# Mutating a nanobody against a Leucobacter DUF2017 domain-containing protein

Target, a DUF2017 domain-containing protein from Leucobacter: MNLTTERLLQLRADARLERETILEYRVRGGQDPAIAFEEVPELDDFVVAALRDELLEDRGQLAEYGLARLAARSSSDDAAIHQGNADRVEFELLREIADTVPELAVAVWRAAGKLTID

Starting nanobody, numbered sequentially like the target: QVQLQESGGGLVQPGGSLRLSCAASGSDFRYYRFGWYRQAPGKQRELVAAIRASGRTTYADSVKGRFTISRDNAKNTVYLQMNSLKPEDTAVYYCTARRLLSEDRYWGQGTQVTVSS

All structures and binding effects here were computed with a model rather than measured.

## Step 1: p.Thr58Lys

The p.Thr58Lys variant was expected to bind more tightly than the starting design, and it became the incumbent. In the binder's CDR2, Thr58 had only grazed target Glu57. Lysine packed against that residue and formed salt bridges with both it and Asp58, which probably outweighed its proximity to the target's positive Arg7.

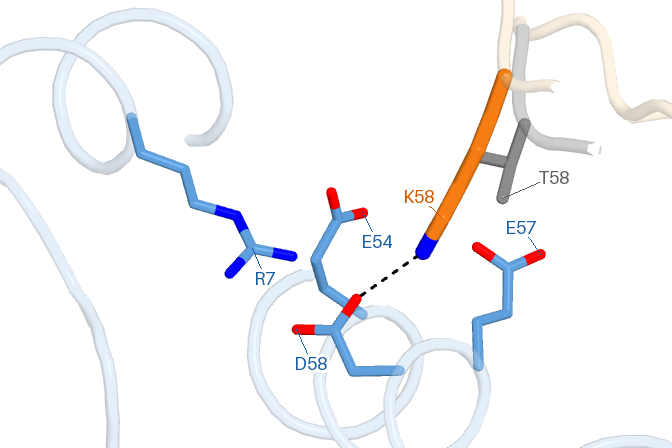
Binder p.Thr58Lys near target Arg7, Glu54, Glu57 and Asp58, with the old side chain gray, the new one orange and target residues blue. Only one of the repeated predictions is pictured each time, with dashes for its possible hydrogen bonds; the text follows the consensus of the predictions, so the two can differ.

## Step 2: p.Glu103Gly

With p.Glu103Gly, the incumbent was predicted to remain by far the better binder. Glu103, in CDR3, had made only marginal contact with target Arg73, yet the glycine variant could not be placed with confidence. So faint a contact did not explain the loss.

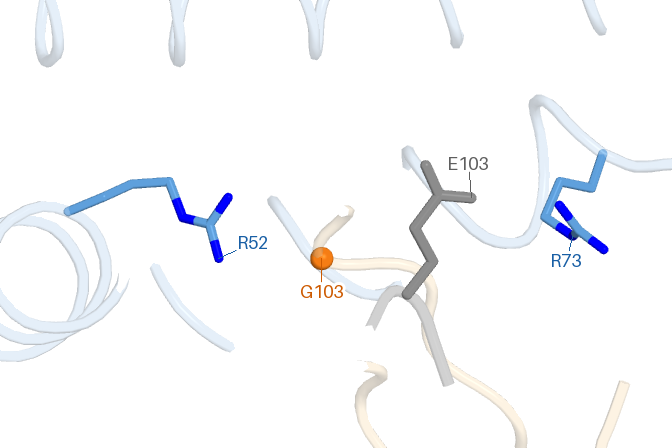
Binder p.Glu103Gly with target Arg52 and Arg73.

## Step 3: p.Leu101Tyr

For p.Leu101Tyr, the model expected binding to fall sharply. The CDR3 leucine had nestled against target Pro41, Asp45, Phe46 and Ala49, a largely nonpolar patch. No reliable arrangement emerged with tyrosine, whose larger ring and polar hydroxyl may have fitted poorly there.

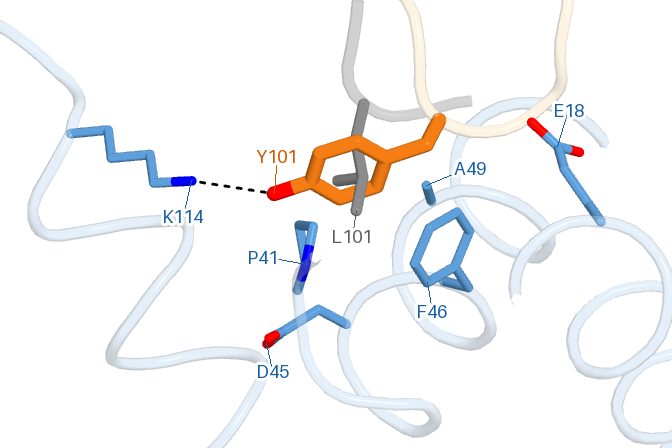
Binder p.Leu101Tyr with target Pro41, Asp45, Phe46 and Ala49.

## Step 4: p.Arg105Lys

Under p.Arg105Lys, the modelled association weakened greatly. Arg105, in CDR3, had rested on target Gly66 and Leu70, close to the like charge of target Arg52. Lysine preserved the positive charge but left the binder's position uncertain, and the contacts did not reveal why such a conservative swap cost so much.

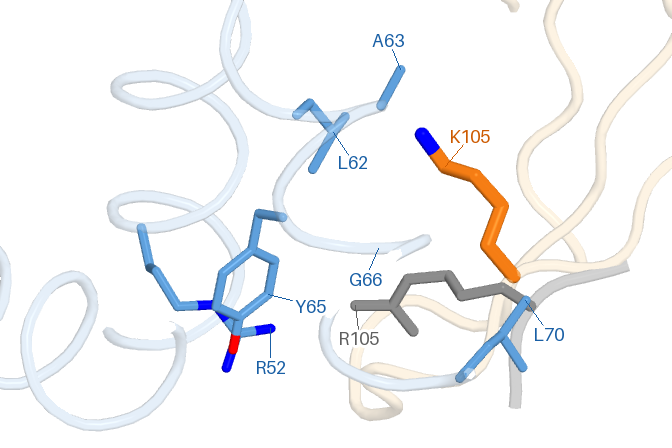
Binder p.Arg105Lys, laid onto the earlier design's pose, with target Arg52, Gly66 and Leu70.

## Step 5: p.Arg105Ser

The computed verdict on p.Arg105Ser was beneficial, and the mutation was kept. Serine only brushed target Gly66 and Leu70, but it removed a positive charge from beside target Arg52. Relief of that repulsion, which lysine could not offer, was a plausible cause. Elsewhere, binder Leu47 gained packing on target Glu57, while binder Arg98 lost its salt bridge to that glutamate and lay near target Arg52.

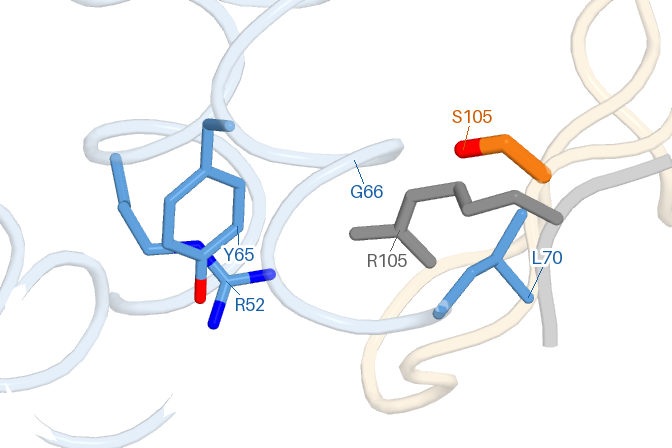
Binder p.Arg105Ser with target Arg52, Tyr65, Gly66 and Leu70.

## Step 6: p.Tyr31Ser

Modelling p.Tyr31Ser suggested better binding, making this variant the incumbent. The CDR1 tyrosine had covered target Thr21, Ile22 and Tyr25, whereas serine reached only Thr21. The contacts alone did not explain the gain, although the ring may have been crowded against this helix.

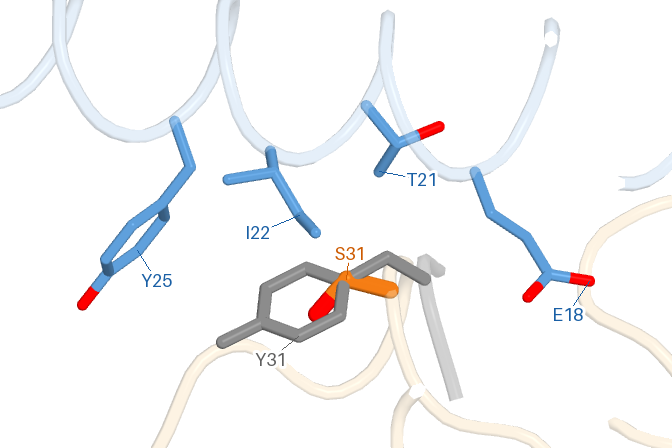
Binder p.Tyr31Ser with target Thr21, Ile22 and Tyr25.

## Step 7: p.Arg52Glu

The p.Arg52Glu variant was expected to bind far more weakly than the incumbent. The binder's Arg52, in CDR2, had formed salt bridges with target Glu54 and Glu57. Glutamate lost both and sat against target Asp14, while binder Arg56 also lost its bridge to Glu54. Placing a negative charge among these acidic residues probably did the damage.

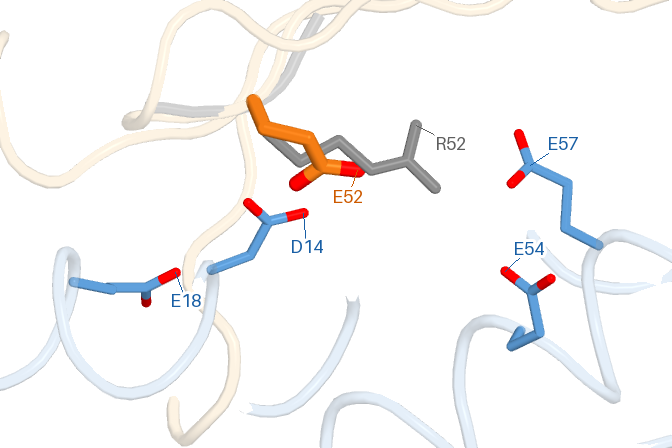
Binder p.Arg52Glu with target Asp14, Glu18, Glu54 and Glu57.

## Step 8: p.Asp28Leu/p.Arg98Asn/p.Leu100Gly/p.Ser105Asn

Against p.Asp28Leu/p.Arg98Asn/p.Leu100Gly/p.Ser105Asn, the incumbent was predicted to be much the stronger binder. Binder Asp28 had packed on target Tyr25, Ser105 had rested on target Gly66, and Arg98 had formed a salt bridge with target Asp53. Binder Leu100 had lain among target Ala15, Glu18, Phe46, Ala49 and Ala50.

The variant yielded no dependable complex. Removing the leucine's broad hydrophobic contact was an obvious suspect, but the four effects could not be separated.

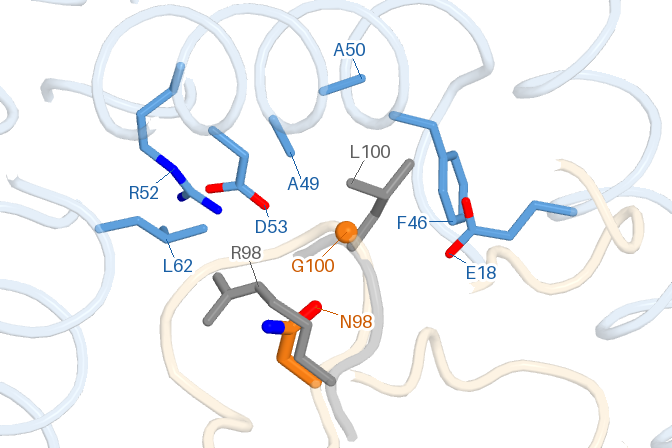
Binder p.Leu100Gly and p.Arg98Asn with target Glu18, Phe46, Ala49, Ala50, Asp53 and Leu62.

## Step 9: p.Arg52Lys/p.Ala53Gly/p.Glu103Gly/p.Tyr106Thr

For p.Arg52Lys/p.Ala53Gly/p.Glu103Gly/p.Tyr106Thr, the model expected binding to rise, and all four were carried forward. In CDR2, Lys52 exchanged the arginine's salt bridges with target Glu54 and Glu57 for one with Asp14, on which binder Ser54 and Arg56 now also packed. Gly53 replaced alanine's packing on target Glu18 with a backbone hydrogen bond.

In CDR3, Gly103 gave up the packing on target Arg69 and the salt bridge to Arg73 that glutamate had by then acquired. Thr106 skimmed target Leu70, where tyrosine had made no lasting contact, and binder Leu100 gained a backbone hydrogen bond to target Arg52. No single mutation could be credited. Notably, p.Glu103Gly had fared very badly in step 2, so its effect appeared to depend on the surrounding sequence.

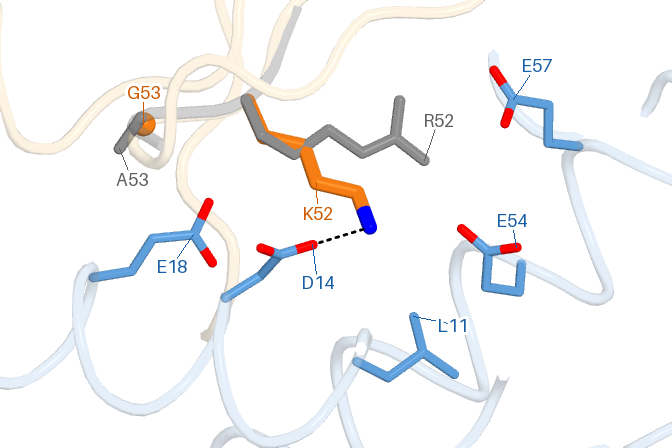
Binder p.Arg52Lys and p.Ala53Gly with target Asp14, Glu18, Glu54 and Glu57.

## Step 10: p.Gly103Asn

When p.Gly103Asn was applied, predicted binding weakened. Glycine had lightly touched target Arg52, Tyr65, Gly66 and Arg69, while asparagine hydrogen-bonded to Arg52 and packed on Arg69. However, binder Leu101 lost its backbone hydrogen bond to target Arg52, and binder Ser54 and Arg56 stopped packing on target Asp14. The local gains seemed to cost more elsewhere.

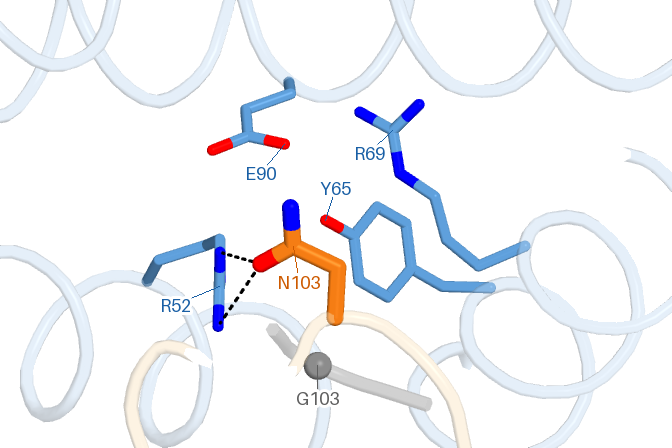
Binder p.Gly103Asn with target Arg52, Tyr65 and Arg69.

## Step 11: p.Gly103Pro

The model judged p.Gly103Pro detrimental. Proline packed on target Tyr65 and Arg69, which glycine had scarcely met. Again, binder Leu101 lost its backbone bond to target Arg52, and binder Ser54 its packing on target Asp14. Since two very different side chains shared these losses, this version of the loop may have needed glycine's small size or backbone freedom.

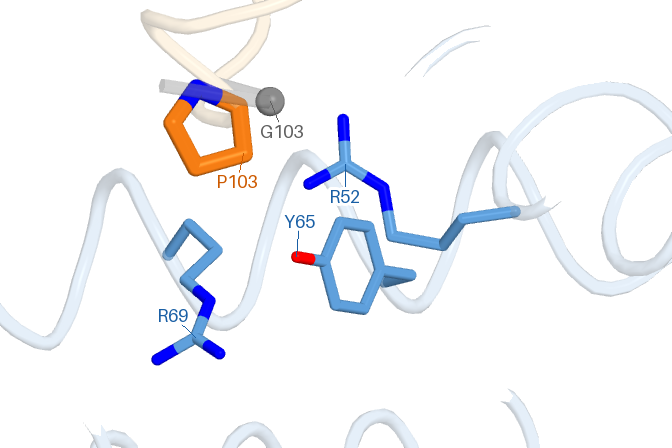
Binder p.Gly103Pro with target Arg52, Tyr65 and Arg69.

## Step 12: p.Lys52Arg/p.Ser54Asn/p.Lys58Ser/p.Gly103Arg

Modelling p.Lys52Arg/p.Ser54Asn/p.Lys58Ser/p.Gly103Arg suggested far poorer binding. The binder's restored Arg52 left target Asp14 for Glu54 and Glu57. Its Asn54 kept the hydrogen bond to Asp14 without the packing, and its Ser58 reduced a salt bridge with Glu57 to a hydrogen bond.

Binder Arg103 reached target Glu90, Ala111 and Leu115, but brought its charge near target Arg52 and Arg69. The whole binder shifted, and either that repulsion or the looser hold on Asp14 could have contributed.

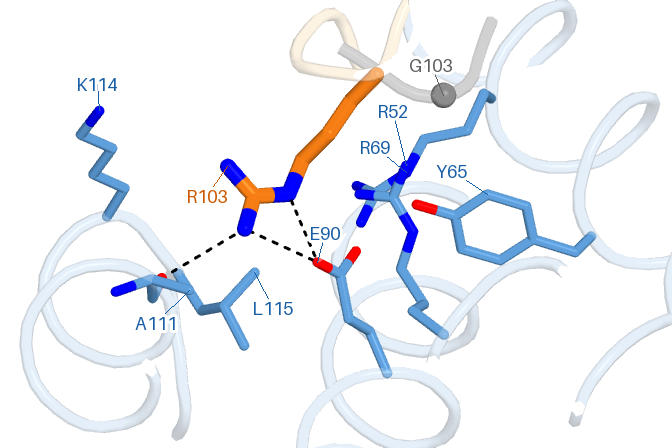
Binder p.Gly103Arg with target Arg52, Arg69, Glu90, Ala111 and Leu115.

## Step 13: p.Lys58Thr

The p.Lys58Thr variant was expected to bind about as tightly as the incumbent, which stayed in place. Threonine gave up lysine's packing and salt bridge with target Glu57, and binder Gly53 lost its backbone bond to target Glu18. The lysine that helped in step 1 thus seemed dispensable here, perhaps because it no longer bridged to target Asp58 as well.

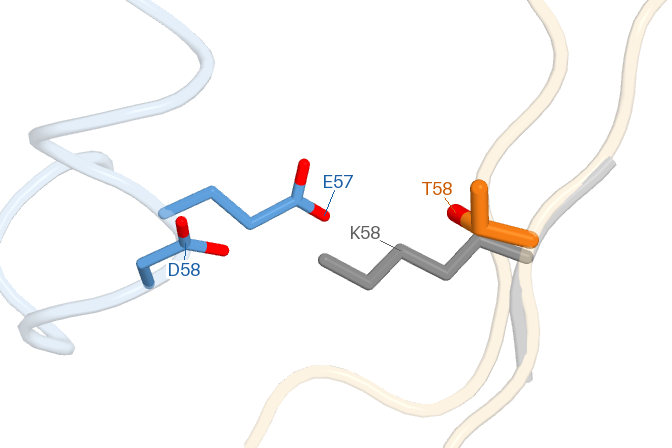
Binder p.Lys58Thr with target Glu57 and Asp58.

## Step 14: p.Gly103Ser

With p.Gly103Ser, the incumbent was predicted to remain the better binder. Serine turned glycine's glancing contact with target Arg69 into packing, but reproduced the losses seen with asparagine at target Arg52 and Asp14. Even a small side chain apparently disturbed how this design sat on the target.

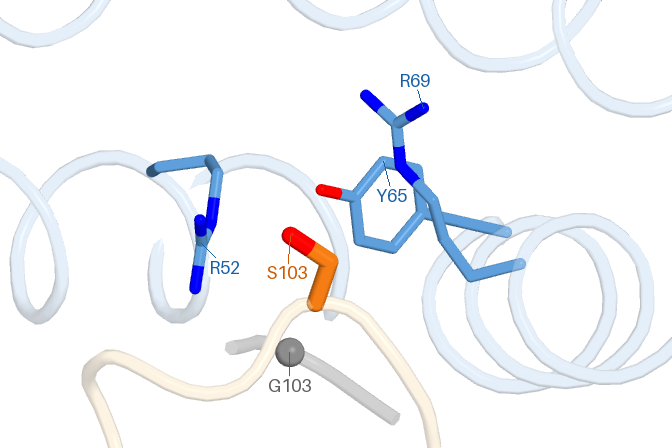
Binder p.Gly103Ser with target Arg52, Tyr65 and Arg69.

## Step 15: p.Arg30Trp/p.Ser54Thr/p.Arg98Phe/p.Asp104Ser

For p.Arg30Trp/p.Ser54Thr/p.Arg98Phe/p.Asp104Ser, the model expected binding to fall. Binder Trp30 added packing on target Tyr25 but lost arginine's salt bridge to Glu24. Binder Thr54 packed on target Asp14 and Leu17 without serine's hydrogen bond. In CDR3, Phe98 stayed on target Leu62 but could not pair with Asp53, and Ser104 held target Arg73 by a hydrogen bond instead of a salt bridge.

Binder Arg33 also lost its bridge to target Glu18. Together, the lost charge pairs probably outweighed the new contacts.

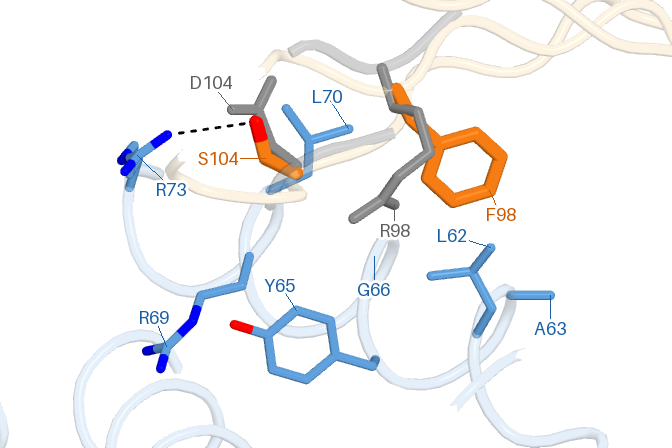
Binder p.Asp104Ser and p.Arg98Phe with target Leu62, Arg69, Leu70 and Arg73.

## Step 16: p.Asp28Gly/p.Arg56Leu/p.Leu101Ser/p.Gly103Tyr

Under p.Asp28Gly/p.Arg56Leu/p.Leu101Ser/p.Gly103Tyr, modelled binding weakened. Binder Gly28 nearly let go of target Tyr25, although its CDR1 neighbors gained contact there. Binder Leu56 packed on target Arg7 and Gln10 but lacked arginine's salt bridge to Asp14, and binder Lys52 lost its own bridge there too.

Binder Ser101 kept target Phe46 but lost Pro41 and the backbone bond to target Arg52, while binder Tyr103 packed on that arginine and Arg69. Several contacts had eroded at once, so no one mutation could be blamed.

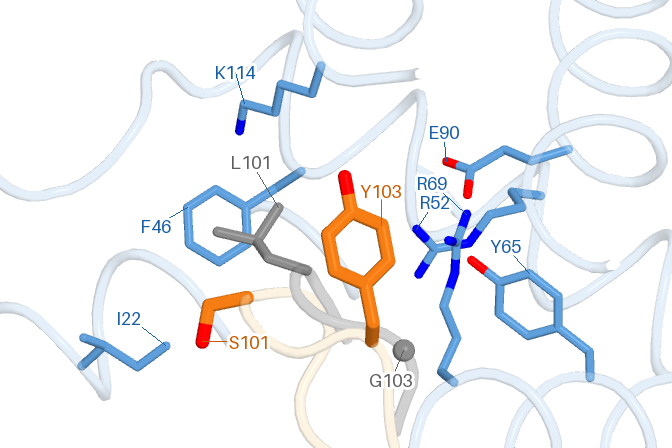
Binder p.Gly103Tyr and p.Leu101Ser with target Phe46, Arg52, Tyr65 and Arg69.

## The resulting design

The best design came from step 9 and carried p.Tyr31Ser/p.Arg52Lys/p.Ala53Gly/p.Thr58Lys/p.Glu103Gly/p.Arg105Ser/p.Tyr106Thr. It was predicted to bind far better than the start, with a confidently modelled interface.

Its sequence: QVQLQESGGGLVQPGGSLRLSCAASGSDFRSYRFGWYRQAPGKQRELVAAIKGSGRTKYADSVKGRFTISRDNAKNTVYLQMNSLKPEDTAVYYCTARRLLSGDSTWGQGTQVTVSS

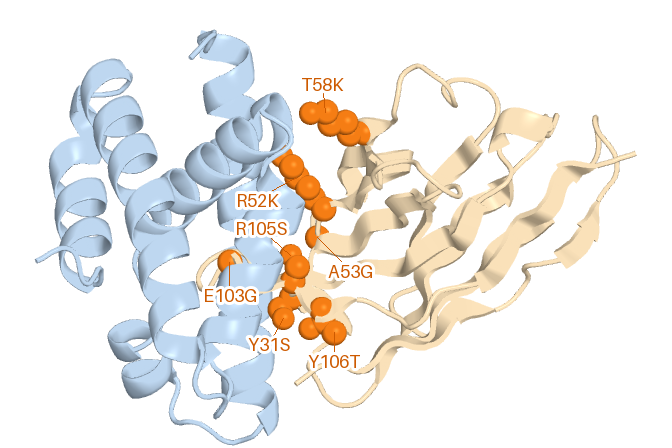
The whole final complex, with the target pale blue, the binder pale orange and side chains differing from the start as orange spheres.

## What this target wants from a binder

The predictions favored positive side chains facing the target's acidic helical surface. Binder Lys52 and Arg56 paired with target Asp14, supported by a hydrogen bond from binder Ser54. Binder Arg30, Arg33 and Arg98 paired with target Glu24, Glu18 and Asp53, respectively. An acid at binder position 52 was strongly disfavored, whereas lysine at 58 became optional.

The target's nonpolar patch of Pro41, Phe46, Ala49 and Ala50 appeared to suit the leucines at binder positions 100 and 101, whose backbones also bonded to target Arg52. Tyrosine at 101 was strongly disfavored. The binder's framework residues Tyr37 and Trp107 covered target Ala63, with the tryptophan also reaching Leu67.

Toward the target's basic residues, the preferred design paired binder Asp104 with target Arg73 and avoided arginine or lysine at binder position 105. The predictions also favored small residues in the binder: serine at 31 and 105 and, in the final sequence context only, glycine at 103, where added side chains made local contacts at the apparent expense of others across the interface.